# Mutations in a nanobody designed against a YpoC-like protein

The target is a YpoC-like domain-containing protein from Macrococcus.

Target sequence: MQAEEWFSMKETELDKLADSKHLHQEEGVQLIAEYRIALLEMMFEINDRRTVNLSELSELEYKPLNVVERVDYFSQNKFHFMRYQQMKTMRQELKKLKAVMEIRKKRKI

Starting nanobody (VHH), numbered sequentially along the chain: QVQLQESGGGLVMTGGSLRLSCAVSGRSASTYDMAWFRQAPGKEREFVSGMPAGSSIIYSADSVKDRFTISRDKTKNTVYLQMNSLKPEDTAVYYCAARKDPADIFNTPAEEYDYWGQGTQVTVSS

All structures and outcomes here come from computed models of the complex and their scoring, not from measurement.

## The CDR2 and CDR3 loops

In round 1, the binder mutations Ser55→Gly + Tyr59→Asn + Asp104→Pro rank worse than the starting design. Glycine loosens the CDR2 backbone and proline restricts that of CDR3, but neither the variant nor the start is placed reliably on the target, so contacts cannot explain the result.

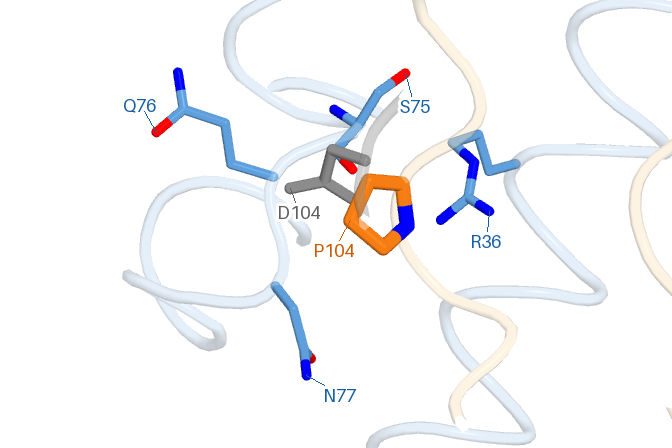
Asp104→Pro is shown with target Arg36, Ser75, Gln76 and Asn77, with the old side chain in gray, the new one in orange and target residues in blue. Throughout, dashed lines are the polar contacts of just the one model drawn; a bond that most other predictions lack is treated as absent in the text.

Round 2 tries Ile58→Leu + Tyr59→Ile + Phe106→Tyr on the starting design and is inferior by the score. CDR2 gives up an aromatic ring and CDR3 gains a hydroxyl, while the binding mode remains uncertain.

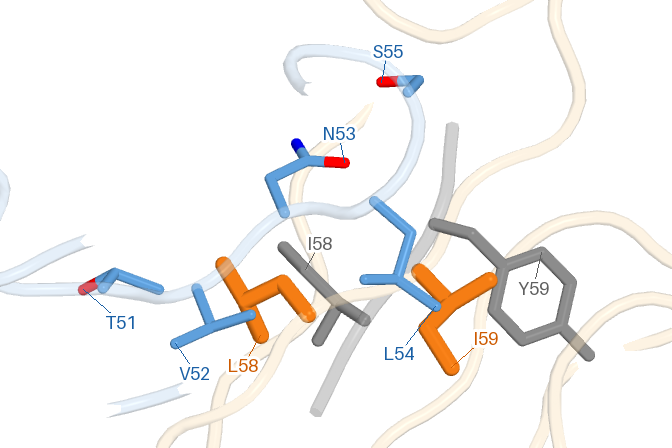
Ile58→Leu and Tyr59→Ile are shown with target residues Thr51 to Ser55.

With Ile58→Glu in round 3, the modelled interaction gets weaker. A charge replaces a hydrophobic CDR2 side chain, although the model is too uncertain to say what either touches.

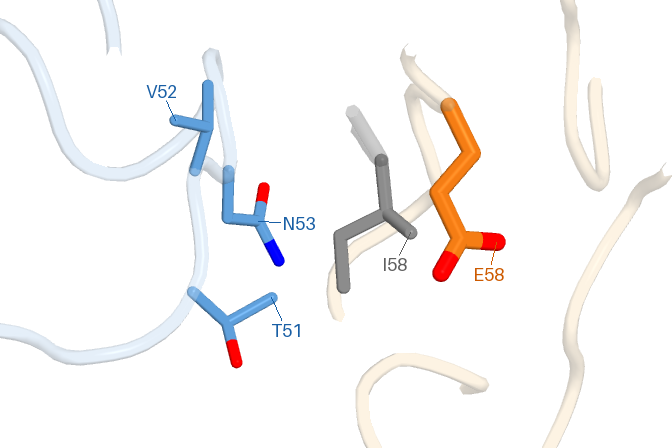
Ile58→Glu is shown with target Thr51, Val52 and Asn53.

Round 4, Ser55→Asn + Tyr59→Phe + Asp104→Asn, ranks worse than the start. These fairly conservative substitutions leave the pose unresolved, and their effects cannot be separated.

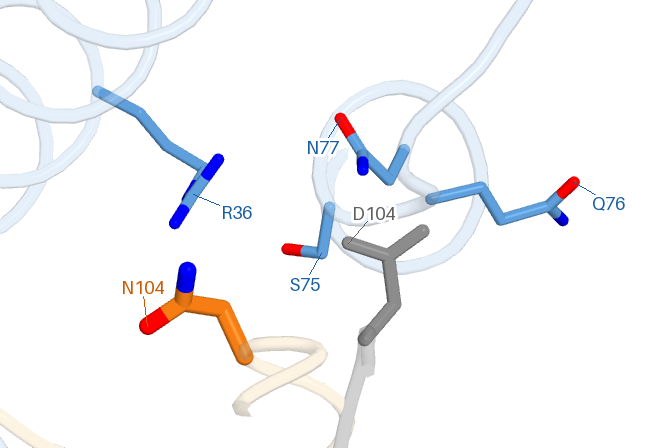
Asp104→Asn is shown with target Arg36, Ser75, Gln76 and Asn77.

Ile58→Gly, in round 5, is inferior by the score. Glycine and glutamate both fall short of isoleucine here, which may reflect a preference for a hydrophobic, strand-forming residue, though no dependable contacts confirm this.

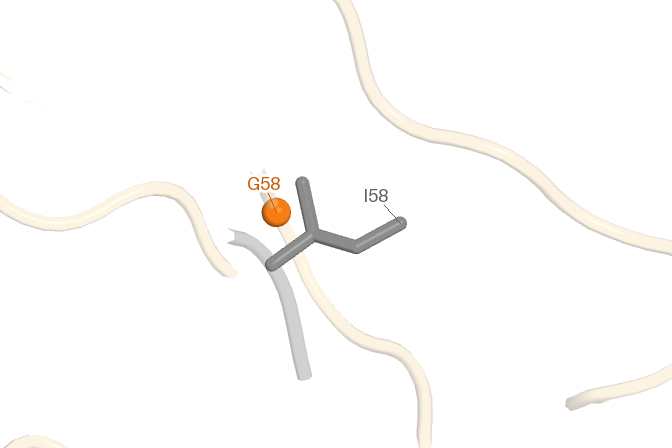
Ile58→Gly is shown with the old binder superposed on the new pose.

Round 6 introduces Asp104→Asn + Ala110→Pro, and the modelled interaction weakens. Removing a charge and constraining the backbone of CDR3 does not settle the pose, and the starting design is kept.

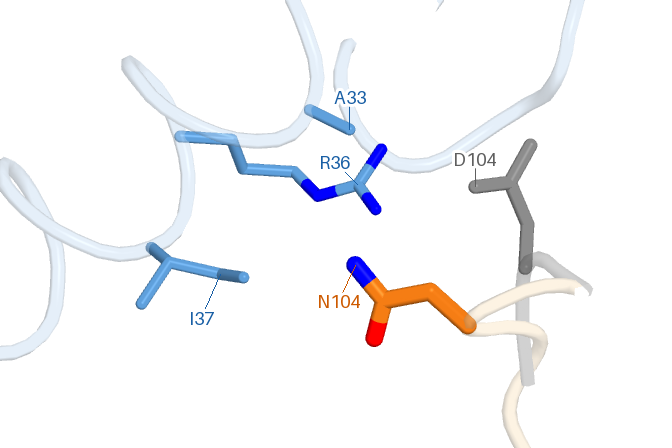
Asp104→Asn is shown with target Ala33, Arg36 and Ile37, with the old binder superposed on the new pose.

In round 7, Ala103→Gly + Ile105→Leu ranks better and becomes the best design so far. A defined pose emerges in which binder Leu105 lies against target Arg36, Leu54 and Ser75, while Gly103 grazes that same serine. A more flexible CDR3 may help seat the leucine on this helical surface, but neither mutation is tested alone.

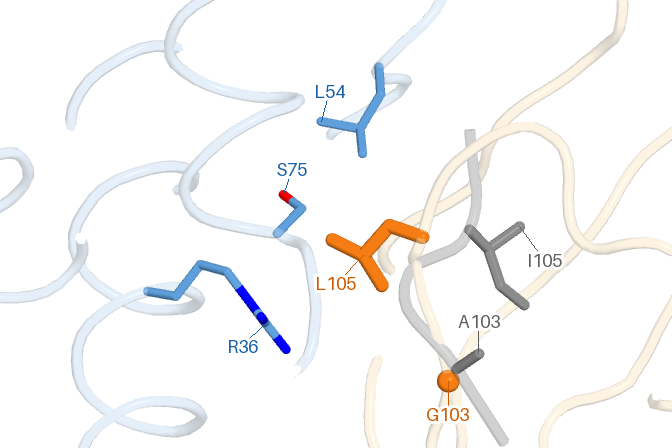
Ile105→Leu and Ala103→Gly are shown with target Arg36, Leu54 and Ser75.

## The surface around target Leu54

Round 8 adds Ile57→Leu + Ile58→Ala + Leu105→Ser to that design and ranks far worse. Beforehand, binder Ile57 rests on target Ile37, Val52 and Leu54. Binder Ile58 touches target Thr51 and Asn53, and its backbone hydrogen-bonds to the backbone of Val52 and Leu54, much like a paired strand. The variant has no reliable pose, plausibly because three hydrophobic side chains at the interface are reshaped or cut back at once.

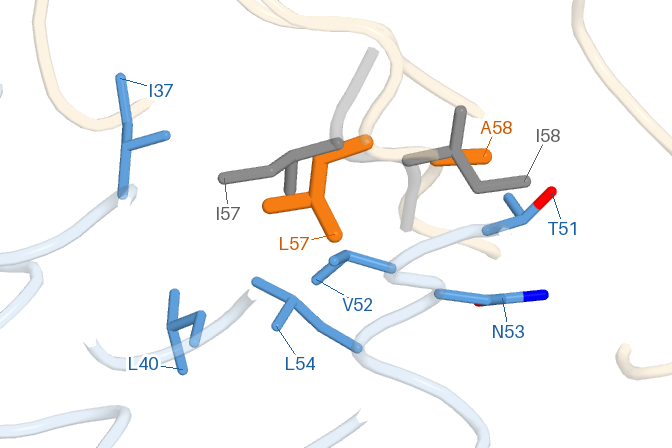
Ile57→Leu and Ile58→Ala are superposed on the earlier design's pose, with target Ile37, Leu40 and Thr51 to Leu54.

The modelled interaction gets much weaker with Ile57→Glu + Ile58→Val + Phe106→Ile in round 9. Binder Phe106 otherwise sits against target Leu54, Val71 and Asp72, but the variant cannot be placed with confidence. Burying a carboxylate where binder Ile57 meets nonpolar target residues is a likely cost, although the other two mutations may contribute.

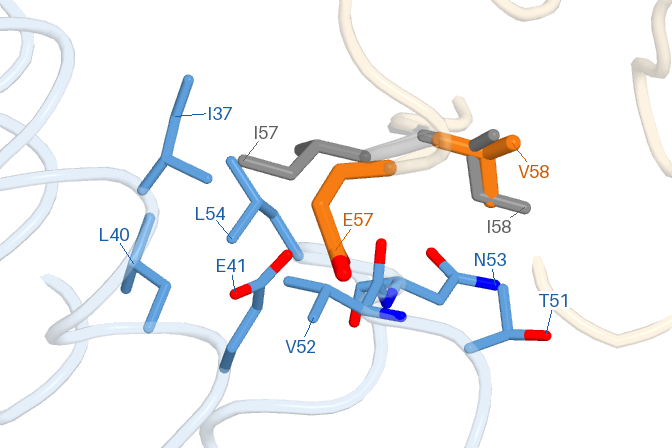
Ile57→Glu and Ile58→Val are superposed on the earlier design's pose, with target Ile37, Leu40, Glu41 and Thr51 to Leu54.

## CDR1

Thr31→Asp, in round 10, leaves the ranking essentially unchanged and is not kept. Neither side chain makes a consistent contact with the target, which probably explains why the added charge matters little.

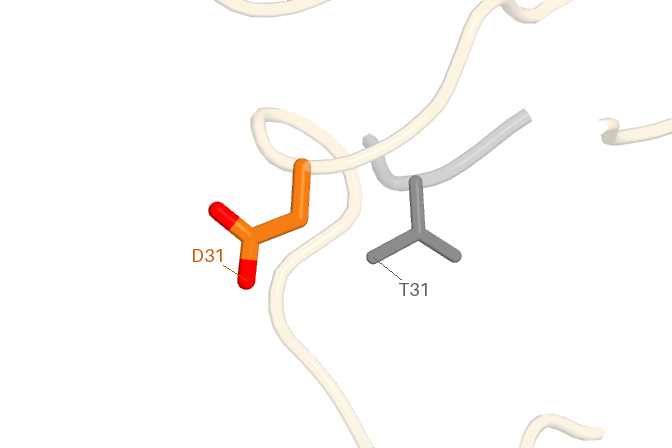
Thr31→Asp is shown on the binder alone.

## CDR2 and the target helix bearing Arg36 and Ile37

Round 11 makes the single mutation Pro52→Glu, which ranks far better and is carried forward. The proline has no stable target contact, whereas the glutamate forms a salt bridge with target Arg36. Binder Leu105 loses its contact with target Ser75, but the new charge pair appears to outweigh this. Removing the proline may also relax CDR2.

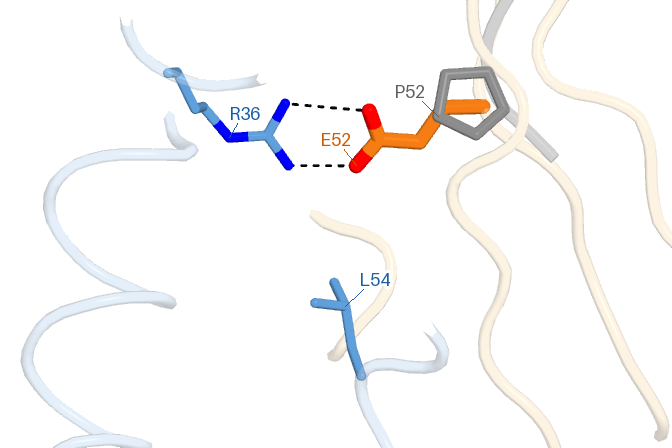
Pro52→Glu is shown with target Arg36 and Leu54.

In round 12, Ser55→Thr scores about level with the best design so far, and serine stays. Both residues lean on target Ile37, so the extra methyl group seems to be accommodated without benefit.

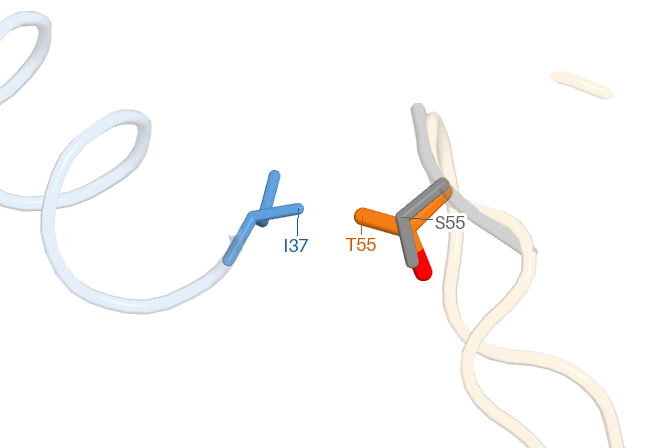
Ser55→Thr is shown with target Ile37.

Ser55→Phe ranks worse in round 13. Although a phenyl ring might seem a natural partner for target Ile37, the contact is lost and nothing steady replaces it. Together with the threonine result, this suggests that fit matters more here than hydrophobicity.

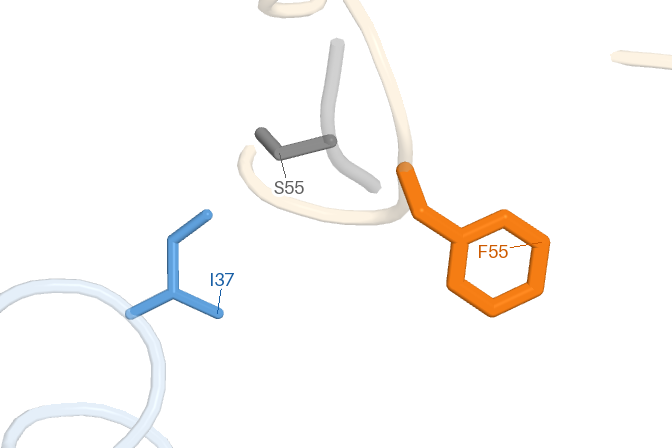
Ser55→Phe is shown with target Ile37.

Round 14 tests Ile57→Leu alone, and the modelled interaction becomes much weaker. Leucine still reaches target Ile37 and Val52 but no longer meets Leu54. Because the two side chains are isomers, the loss points to shape: β-branched isoleucine apparently spans this patch in a way that leucine does not. This mutation could account for much of the decline in round 8.

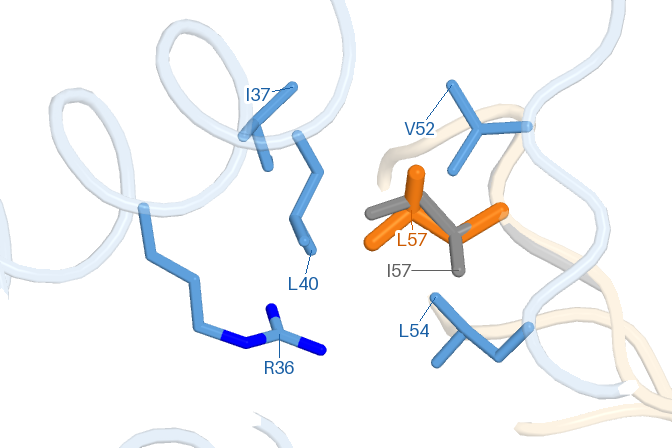
Ile57→Leu is shown with target Arg36, Ile37, Leu40, Val52 and Leu54.

## Target segments Thr51 to Ser55 and Val71 to Asn77

In round 15, Ile58→Leu + Tyr59→Val + Asp104→Gly is inferior by the score. Binder Leu58 preserves the packing and backbone hydrogen bonds of isoleucine. Binder Tyr59 covers target Leu54 and Ser55, whereas valine reaches only Leu54. Glycine removes the binder's negative charge beside target Asp72 and just brushes target Ser75. Any relief from repulsion is apparently outweighed, perhaps by lost tyrosine packing or a looser loop.

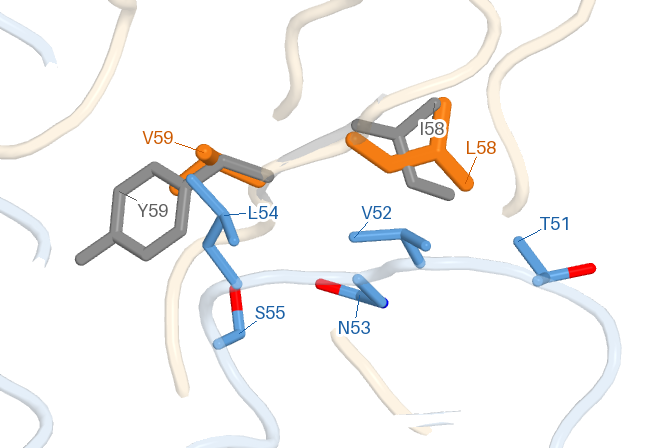
Ile58→Leu and Tyr59→Val are shown with target residues Thr51 to Ser55.

Pro102→Thr + Phe106→Leu makes no appreciable difference in round 16 and is not retained. In the best design so far, Phe106 contacts target Leu54, Leu57, Val71 and Asp72, of which leucine keeps Leu54 and Asp72. Meanwhile, binder Thr102 gains a light touch on target Asn77, and binder Asp104 settles against target Gln76. These gains may offset the loss of the ring.

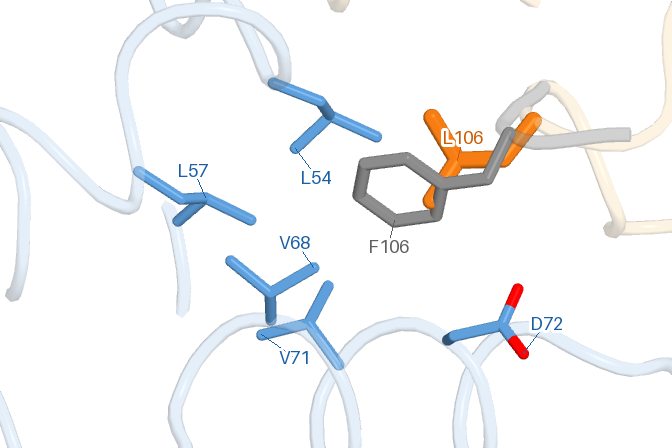
Phe106→Leu is shown with target Leu54, Leu57, Val68, Val71 and Asp72.

Round 17 combines Ser55→Gln + Ile57→Thr + Asp104→Glu and ranks far worse. The pose becomes unreliable, so the packing of binder Ser55 and Ile57 on target Ile37 can no longer be traced. Threonine keeps β-branching but is smaller and more polar than isoleucine, and glutamate retains the charge that lay near target Asp72. Position 57 is a reasonable suspect given round 14, but it is not isolated here.

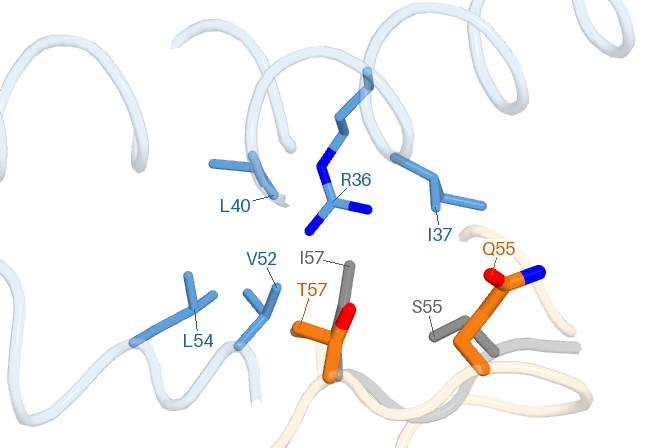
Ile57→Thr and Ser55→Gln are shown with target Arg36, Ile37, Leu40, Val52 and Leu54.

With Ser56→Asn + Asp101→Ser + Pro109→Gly in round 18, the modelled interaction gets stronger, and all three are kept. Binder Asn56 skims target Thr51 as well as the Val52 that serine grazed, while binder positions 101 and 109 make no lasting contact before or after. Elsewhere, framework Lys65 of the binder gains a hydrogen bond to the backbone of target Ser55, and binder Pro102 comes to rest on target Asn77. The benefit may therefore be indirect, through a shift in the loops or the docking angle, and it cannot be assigned to one mutation.

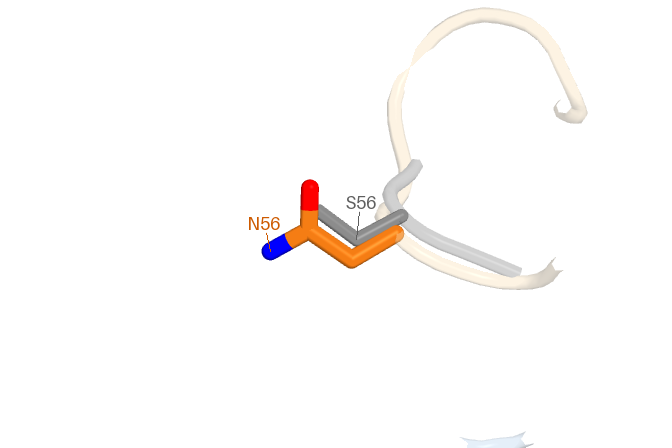
Ser56→Asn is shown on the binder alone.

## The whole interface

The round 18 design is the best overall, ranking far better than the start and having a confidently predicted interface. It carries Pro52→Glu + Ser56→Asn + Asp101→Ser + Ala103→Gly + Ile105→Leu + Pro109→Gly.

Final nanobody: QVQLQESGGGLVMTGGSLRLSCAVSGRSASTYDMAWFRQAPGKEREFVSGMEAGSNIIYSADSVKDRFTISRDKTKNTVYLQMNSLKPEDTAVYYCAARKSPGDLFNTGAEEYDYWGQGTQVTVSS

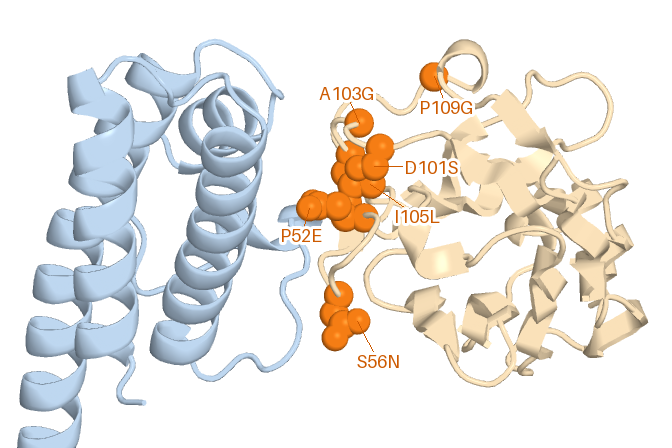
The final complex is shown with the target in pale blue, the binder in pale orange and the side chains that differ from the start as orange spheres.

The predictions favor a binder that surrounds target Leu54 with hydrophobic and aromatic side chains, here Ile57, Tyr59, Leu105 and Phe106, while the backbone of binder Ile58 pairs with that of target Val52 and Leu54. The clearest preferences are for isoleucine at binder position 57, spanning target Ile37, Val52 and Leu54, and for glutamate at position 52, opposite target Arg36. Binder Lys65 adds polar contacts, including a salt bridge with target Glu59. Gly103 with Leu105, and Asn56 with Ser101 and Gly109, are supported only as groups.

The models accept serine or threonine at binder position 55 but disfavor phenylalanine, and glutamate and glycine are both unfavorable at position 58 in the starting design. Binder Asp104 remains close to the like charge of target Asp72, yet every variant replacing it ranks worse, always alongside other mutations, so its best identity is unresolved. Above all, the predictions argue against disturbing Ile57, where even leucine is a poor substitute.